Researcher: The target is a SAV-6107-like HEPN domain-containing protein from Streptomyces, possibly just one domain of it, and the binder has 76 residues.

Target: MRAEAPVHRWPDVGRMVDWRSADALVLTADSVLNRAVEAPPARELVEERSRRLRRGLGEWCEVFAGATHPGARALVRAGRRRVSRPEGGGGEENAWLVLRQVAALVRGFHDLAVRLRGHEGAESP

Starting binder: MRRRRRRRRRRRRRRREEFIEQIYDEVDIIDDLERSTKKFLKSSGGGEKEFIIEVLRKLIDRFEEFEREYLKLLRR

Structure prediction before any mutation:
């Protein structure tokens, strides 16, 4: 039996991800991303969405923590930077801009995980 | 009363400095993603089809748009 191609270590996203929660979270991320940058929502909503999206982003970083693919590693570095760095006491504008970045990373992780799930082949429900 | 005005001015300057720092953080993220994408394409010989590259490119494009938006807001 011949040796295989170079191996990238990937998480088993079909088993590791709570897909109902992930799909609901990405809808929240999309609602943030679909809003104009100059029109932030109310401060309380920004704060609530930030807590939810940051927690979910942290969970995505843990799902991909062992991945060896350089693109996945870069995504995890970006996610951890945003999870560990709140606005630093900045104003509402800074919090809104940071929220948009967090939302974009959540969408990116979700897109990647969906593609990995499909790439691993059809899994029986 | 004058001390309170100076504290407000210092807070506004700190907010702008933090905003600029977010822009630099954005540039660092973009650069890291681009380097990682380039490195992968180079090692794969350029002919490999990679859905991951599409995901990363889309994310990079979005962060580049954020950077342009941030710079526009700063000039106000």
């Amino acid at each position: 039996m011949r040796a295989e191609a170079p191996v990238h270590r990937w998480p088993d996203v079909g088993r590791m991800v709570d897909w109902r929660s992930a799909d609901a979270l990405v809808l929240t991320a999309d609602s943030v991303l679909n809003r104009a940058v100059e029109a932030p929502p109310a401060r309380e909503l920004v704060e609530e969405r930030s807590r939810r999206l940051r927690r979910g982003l942290g969970e995505w970083c843990e799902v991909f923590a062992g991945a060896t693919h350089p693109g996945a590693r870069a995504l995890v570095r970006a996610g951890r930077r945003r999870v560990s760095r709140p606005e630093g006491g900045g104003g509402e504008e800074n919090a809104w801009l940071v929220l948009r970045q967090v939302a974009a990373l959540v969408r990116g992780f979700h897109d990647l995980a969906v593609r990995l799930r499909g790439h691993e082949g059809a899994e029986s429900p | 009363m004058r001390r309170r005005r100076r504290r407000r001015r210092r807070r506004r300057r700190r907010r702008r400095e933090e905003f600029i720092e977010q822009i630099y953080d954005e540039v660092d993220i973009i650069d890291d993603l681009e380097r990682s994408t380039k490195k992968f394409l180079k090692s794969s010989g350029g002919g490999e089809k990679e859905f991951i590259i599409e995901v990363l490119r889309k994310l990079i494009d979005r962060f580049e748009e954020f950077e342009r938006e941030y710079l526009k807001l700063l000039r106000r």

Where is the site?

Modeller: The binder's two helices cover a mostly helical surface of the target, with arginines at 77, 81, 82, 85, 100 and 115 and nonpolar patches around Pro70, Leu97, Ala104 and Leu112. All structures and binding outcomes here are computational estimates, not measurements.

Researcher: Taking the start as the reference, what do the binder substitutions Gln22Glu, Glu48Asp and Ile52Val do?

Modeller: They are predicted to strengthen binding, so this variant becomes the reference. Position 22 trades a hydrogen bond with target Arg82 for a salt bridge with Arg85, plausibly suiting this basic patch. Val52 keeps target Trp10 and His69 but loses Leu112, and Asp48 has no lasting contact.

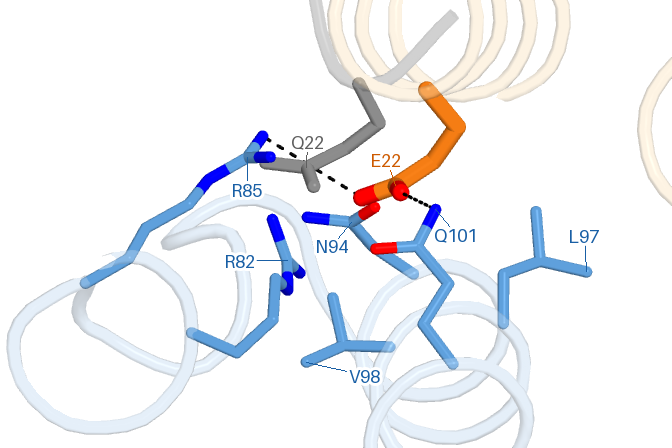
Gln22Glu near target Arg82, Arg85 and Asn94, with the old side chain gray, the new one orange and target residues blue. The close-ups each come from a single predicted structure, whose polar contacts are dashed; the text goes by what most predictions agree on, which may be fewer bonds.

Researcher: And Glu22Asn, Val55Leu and Arg62Glu?

Modeller: Predicted binding is reduced. Asn22 only hydrogen-bonds to target Arg85. Leu55 reaches target Leu75 and Glu62 pairs with Arg107, but salt bridges to Arg100 and Arg115 disappear, which may outweigh those additions.

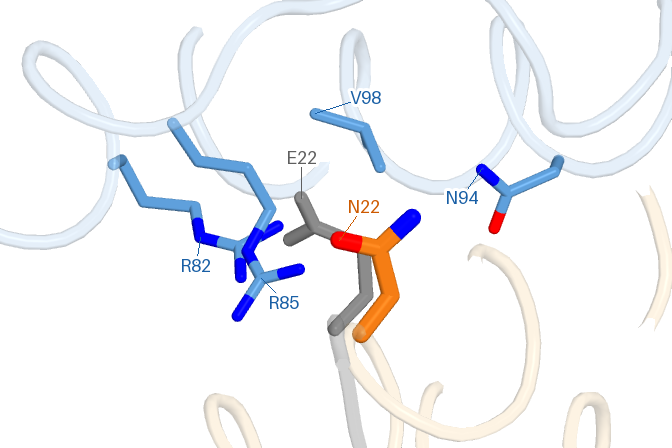
Glu22Asn near target Arg85 and Asn94, with the old binder laid onto the new pose.

Researcher: What about Val55Leu with Phe66Tyr?

Modeller: That is a large predicted loss. In the reference, Val55 lies against target Gly108 and Leu112, and Phe66 against Arg100 and Ala104. Both grow bulkier, but the variant has no reliable placement to show what goes wrong.

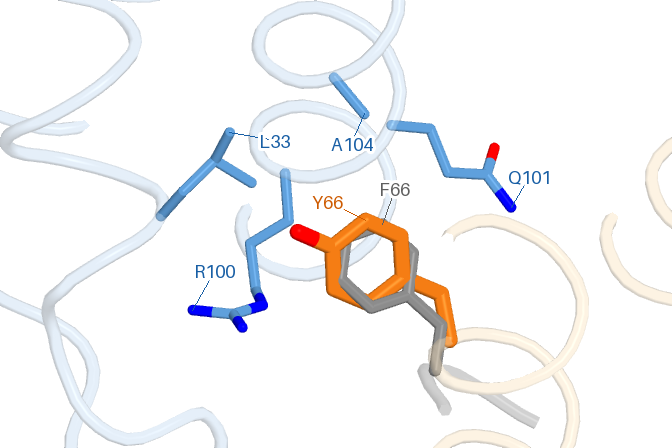
Phe66Tyr near target Leu33, Arg100, Gln101 and Ala104.

Researcher: How do Glu21Arg, Asp25Leu and Ser36Ala fare?

Modeller: Predicted binding is essentially unchanged, and the reference stays. Leu25 replaces salt bridges to target Arg82 and Arg85 with nonpolar contact along Arg82. Ala36 settles against target Pro70, while Arg21 finds no steady partner.

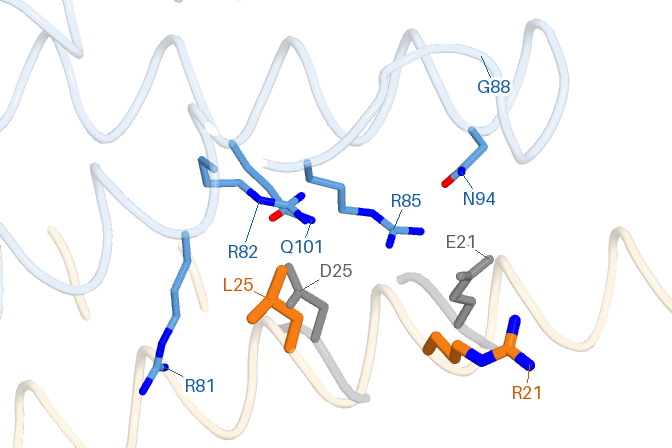
Asp25Leu and Glu21Arg near target Arg81, Arg82 and Arg85.

Researcher: And Asp32Tyr, Phe40Asn and Leu59Asp?

Modeller: Computed binding goes down sharply, with no dependable docked structure. Asp32 can pair with target Arg77, as tyrosine cannot, and Phe40 covers His69. Replacing Leu59 beside target Ala104 may bury a charge, which is usually costly.

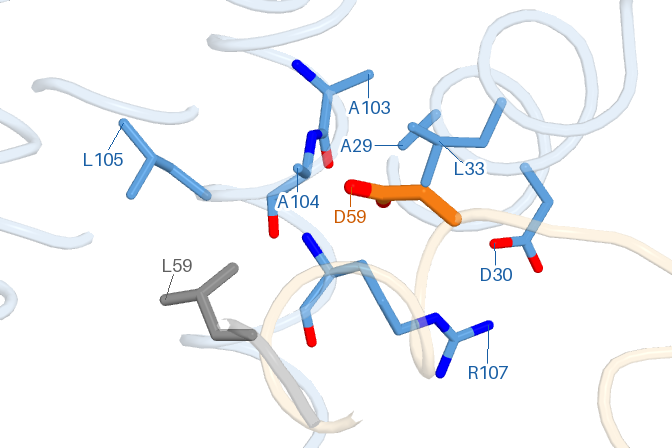
Leu59Asp near target Leu33 and Ala104, with the variant laid onto the earlier design's pose.

Researcher: What about Phe40His, Asp48Leu and Tyr70Val?

Modeller: They come out far behind in the prediction, and the binder's position is uncertain. Tyr70 touches target Val37 and hydrogen-bonds to Leu97's backbone, a bond valine's side chain cannot make. His40 also makes the contact with target His69 more polar, so the cause is unresolved.

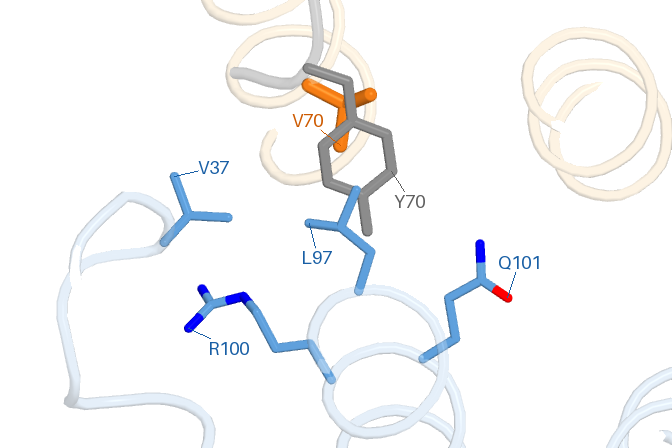
Tyr70Val near target Val37 and Leu97.

Researcher: Glu22Lys with Arg62Phe?

Modeller: Predicted binding is greatly reduced, again without a trustworthy arrangement. Lysine replaces the partner of target Arg85 with a like charge, so repulsion is plausible. Phenylalanine also brings a rigid ring where Arg62 meets target Leu33 and Ala104.

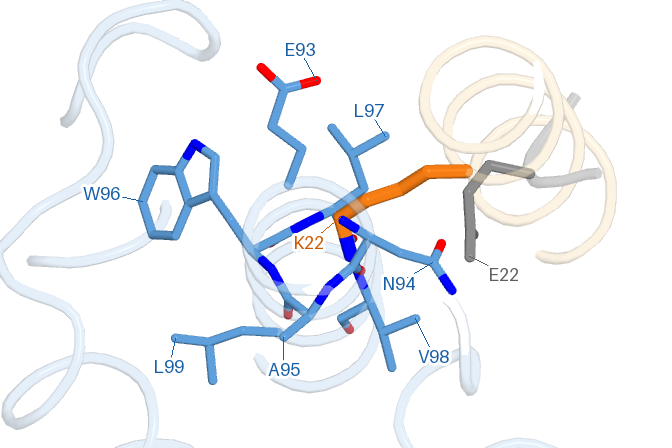
Glu22Lys near target Glu93 and Asn94, with the variant laid onto the earlier design's pose.

Researcher: How about Glu21Val, Arg62Val and Glu69Lys?

Modeller: Computed binding holds about level, and they are not kept. The binder shifts, and position 69 switches its salt bridge from target Arg100 to Glu93, perhaps accommodating the reversed charge. Val62 retains target Leu33 and Ala104, and Val21 stays clear.

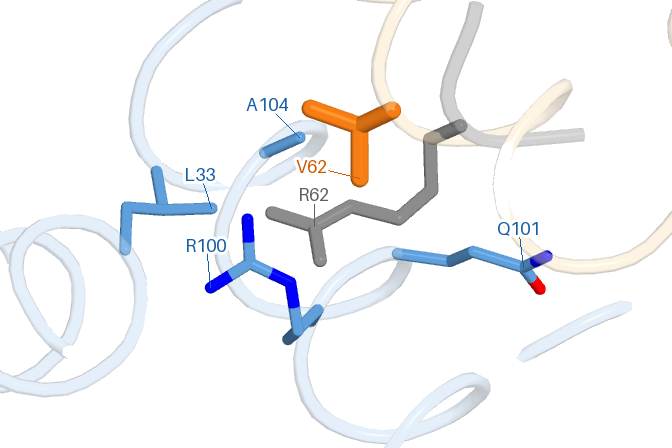
Arg62Val near target Leu33 and Ala104, with the old binder laid onto the new pose.

Researcher: And Glu54Asp with Val55Thr?

Modeller: The pair is predicted to weaken binding. Asp54 preserves the salt bridge to target Arg115, but Thr55 only grazes Gly108, Asp111 and Leu112, where valine sits snugly. A hydroxyl probably suits that spot less than a methyl.

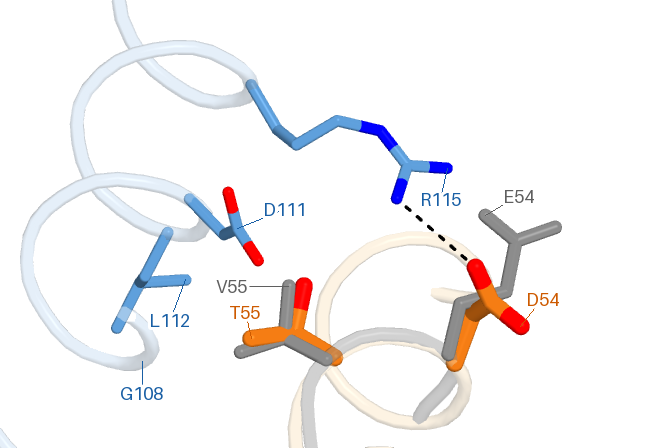
Val55Thr and Glu54Asp near target Gly108, Leu112 and Arg115.

Researcher: What do Arg15Asn, Phe40Leu and Lys49Asp do?

Modeller: Predicted binding is improved, and all three enter the reference. Asn15 exchanges a salt bridge with target Glu93 for a hydrogen bond to Gly91's backbone. Leu40 contacts target Pro70 as well as His69, and position 49, previously unengaged, hydrogen-bonds to His69. Any of these could contribute.

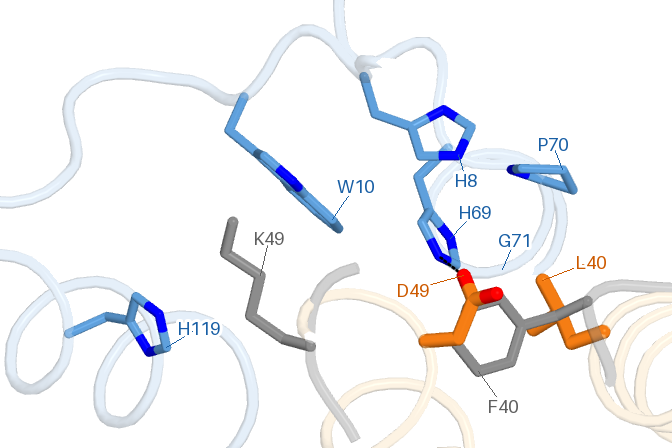
Phe40Leu and Lys49Asp near target His69 and Pro70.

Researcher: Glu18Pro, Leu33Tyr and Glu54Phe?

Modeller: Computed binding goes down steeply, and the binder shifts. Position 33 moves from target Ala74 to Pro70 and Gly71, and Phe54 forfeits the salt bridge with Arg115. Proline may also distort the first helix, where Glu18 skims the target's glycine loop.

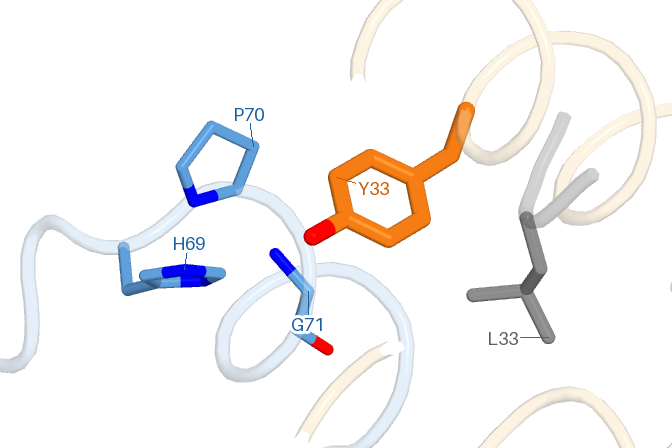
Leu33Tyr near target Pro70 and Gly71, with the old binder laid onto the new pose.

Researcher: What about Val55Ala with Phe66Leu?

Modeller: The predicted loss is large. Ala55 loses target Gly108, Asp111 and Leu112, while Leu66 loses Leu33 and Ala104. The smaller side chains probably leave the interface underfilled.

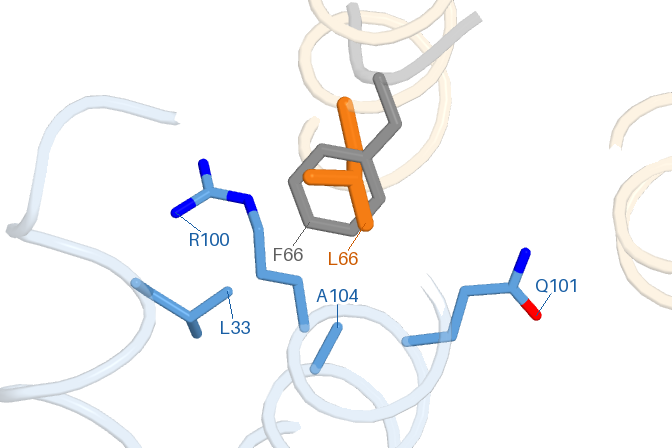
Phe66Leu near target Leu33, Arg100 and Ala104.

Researcher: And Glu18Lys, Asp25Lys and Phe63Tyr?

Modeller: They come out behind in the prediction. Lys18 touches target Gly89, but Lys25 gives up salt bridges to Arg81, Arg82 and Arg85 and likely faces repulsion there. Tyr63 gains a hydrogen bond to target Gln101's backbone while losing Leu105.

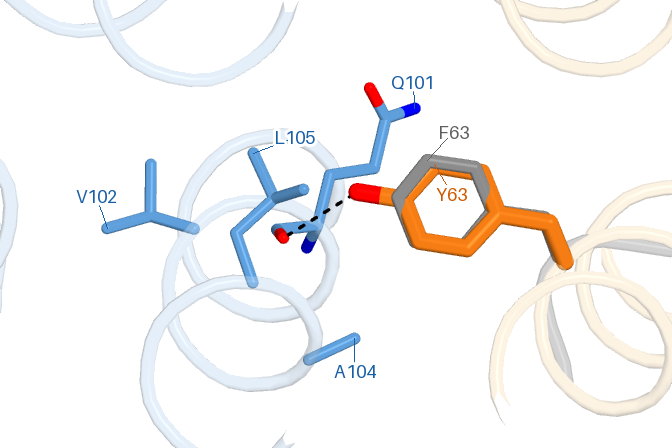
Phe63Tyr near target Gln101, Ala104 and Leu105.

Researcher: How do Ser43Glu, Val55Leu and Arg62Glu compare?

Modeller: Predicted binding hardly moves, so the reference stands. Glu43 has no steady contact, Leu55 adds target Leu75, and Glu62 pairs with Arg107. Those last two also accompany Glu22Asn in an earlier predicted loss, which casts suspicion on Asn22, though the backgrounds differ.

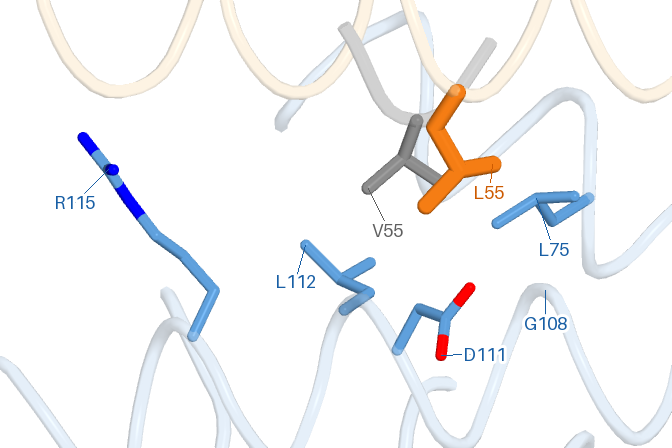
Val55Leu near target Leu75, Gly108 and Leu112.

Researcher: What about Asp25Leu with Ser36Ala?

Modeller: They bring a large predicted gain and join the reference. Leu25 drops its salt bridges and rests along target Arg81, while binder Glu18 picks up Arg85. Ala36 loses a hydrogen bond to target Arg77. These contacts don't readily explain such a gain, though both new residues favor helices. The earlier neutral result includes Glu21Arg and uses another reference, so context seems to matter.

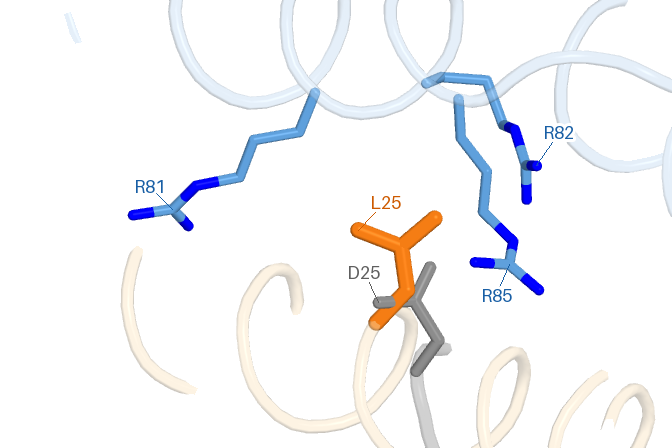
Asp25Leu near target Arg81, Arg82 and Arg85.

Researcher: Leu40Trp, Phe51Met and Phe66Asn?

Modeller: Computed binding goes down. Trp40 loses target His69, while Met51 stays against Leu112 and Arg115. Asn66 hydrogen-bonds to target Arg100 but abandons Gln101 and Ala104, perhaps a poor trade for a ring's broad contact.

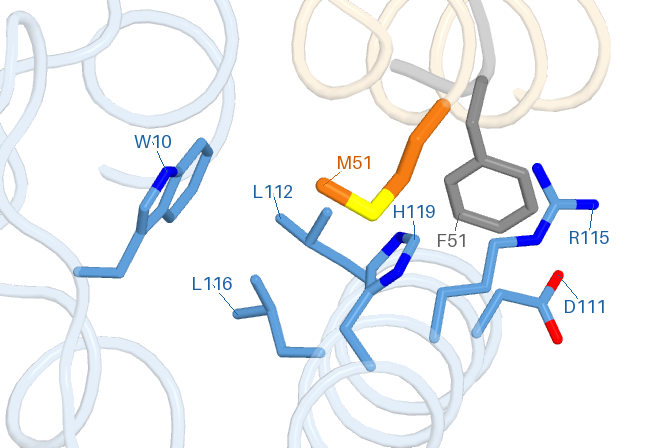
Phe51Met near target Leu112, Arg115 and Leu116.

Researcher: And Phe19Trp, Arg62Leu and Glu69Val?

Modeller: There is no clear change in predicted binding, and none is kept. Trp19 hydrogen-bonds to target Gly90's backbone, and Leu62 loses Leu33. Val69 still touches target Val37 and Leu97 without the Arg100 salt bridge, suggesting that bridge is dispensable.

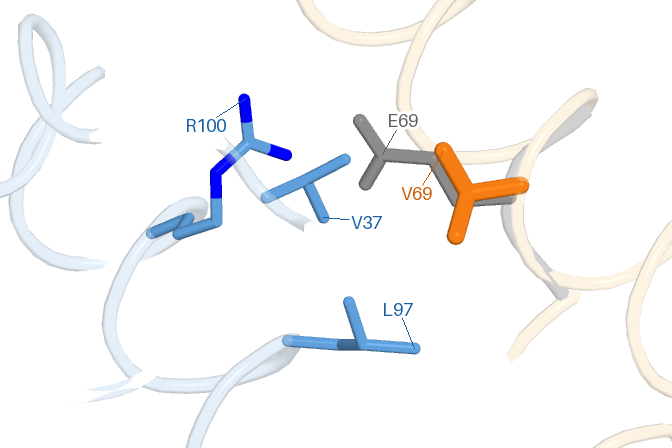
Glu69Val near target Val37, Leu97 and Arg100.

Researcher: How about Phe19Trp, Ser43Arg and Phe66Tyr?

Modeller: They come out about even in the prediction, leaving the reference in place. Trp19 again bonds to target Gly90, and Arg43 newly reaches His8 and His69. Tyr66 loses target Ala104 but keeps Arg100 and Gln101, so tyrosine seems tolerable in this setting.

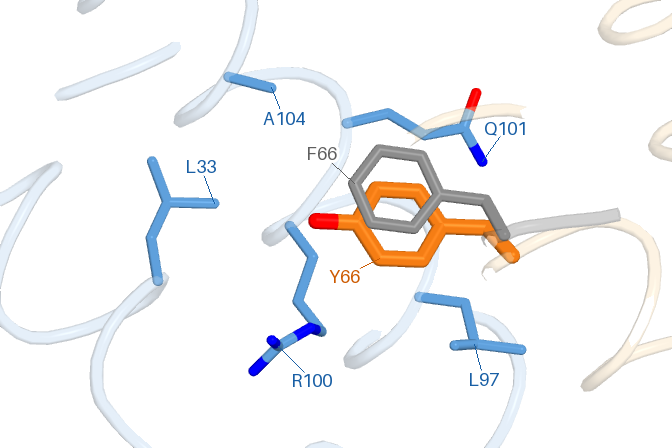
Phe66Tyr near target Arg100, Gln101 and Ala104.

Researcher: And Glu18Gln, Phe51Ser and Leu56Tyr?

Modeller: They are predicted to weaken binding greatly. Gln18 loses the salt bridge to target Arg85, and Ser51 no longer covers Asp111, Leu112 and Arg115. New hydrogen bonds, including Ser51 to target His119 and Tyr56 to His69, apparently don't compensate.

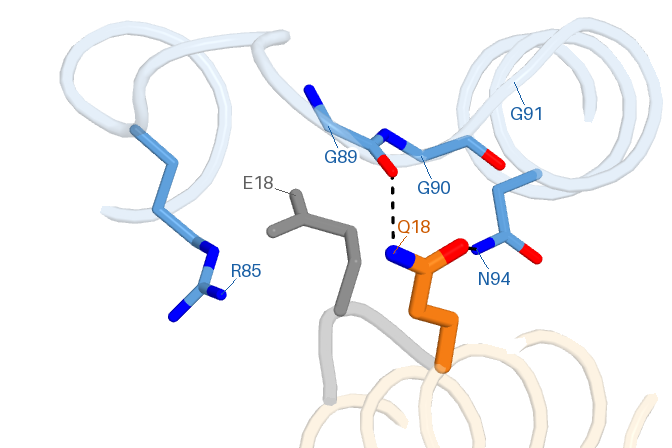
Glu18Gln near target Arg85, Gly89 and Gly90.

Researcher: Which design is best overall?

Modeller: The one carrying Arg15Asn, Gln22Glu, Asp25Leu, Ser36Ala, Phe40Leu, Glu48Asp, Lys49Asp and Ile52Val. It comes out far ahead of the start in the prediction, with a confidently modelled interface.

Final binder: MRRRRRRRRRRRRRNREEFIEEIYLEVDIIDDLERATKKLLKSSGGGDDEFVIEVLRKLIDRFEEFEREYLKLLRR

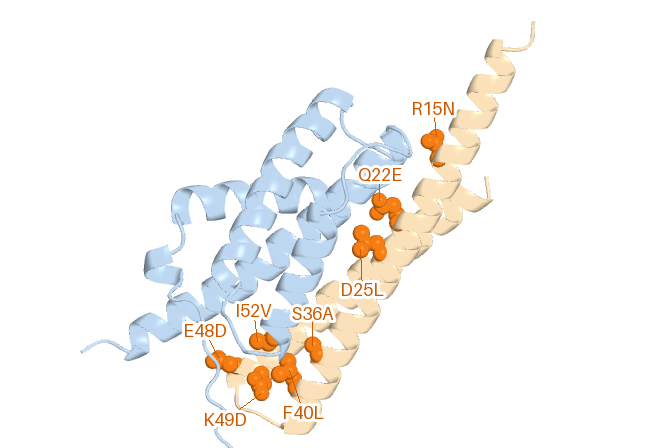
The final complex, with the target pale blue, the binder pale orange and side chains that differ from the start as orange spheres.

Researcher: So what does this target want from a binder?

Modeller: The predictions favor a nonpolar core bordered by acids, although grouped substitutions leave individual roles inferred. Binder Phe51 and Val55 cover the stretch from target Gly108 to Arg115. Binder Leu59, Phe63, Phe66 and Tyr70 line the stretch from target Leu97 to Leu105, while binder Leu33 meets target Ala74 and binder Leu40 meets target His69 and Pro70.

Binder Glu18, Glu22, Asp32 and Asp48 pair with target arginines, and binder Asn15 and Asp49 add hydrogen bonds. Not every arginine needs an acid, since Leu25 with Ala36 is favored in the final background. Binder positions 43, 62 and 69 appear fairly tolerant.

The predictions disfavor variants with lysine at binder position 22 or 25, proline in the first helix, a charge at 59, or smaller or more polar replacements for the core residues at 51, 55 and 70. Position 66 fares best with an aromatic ring.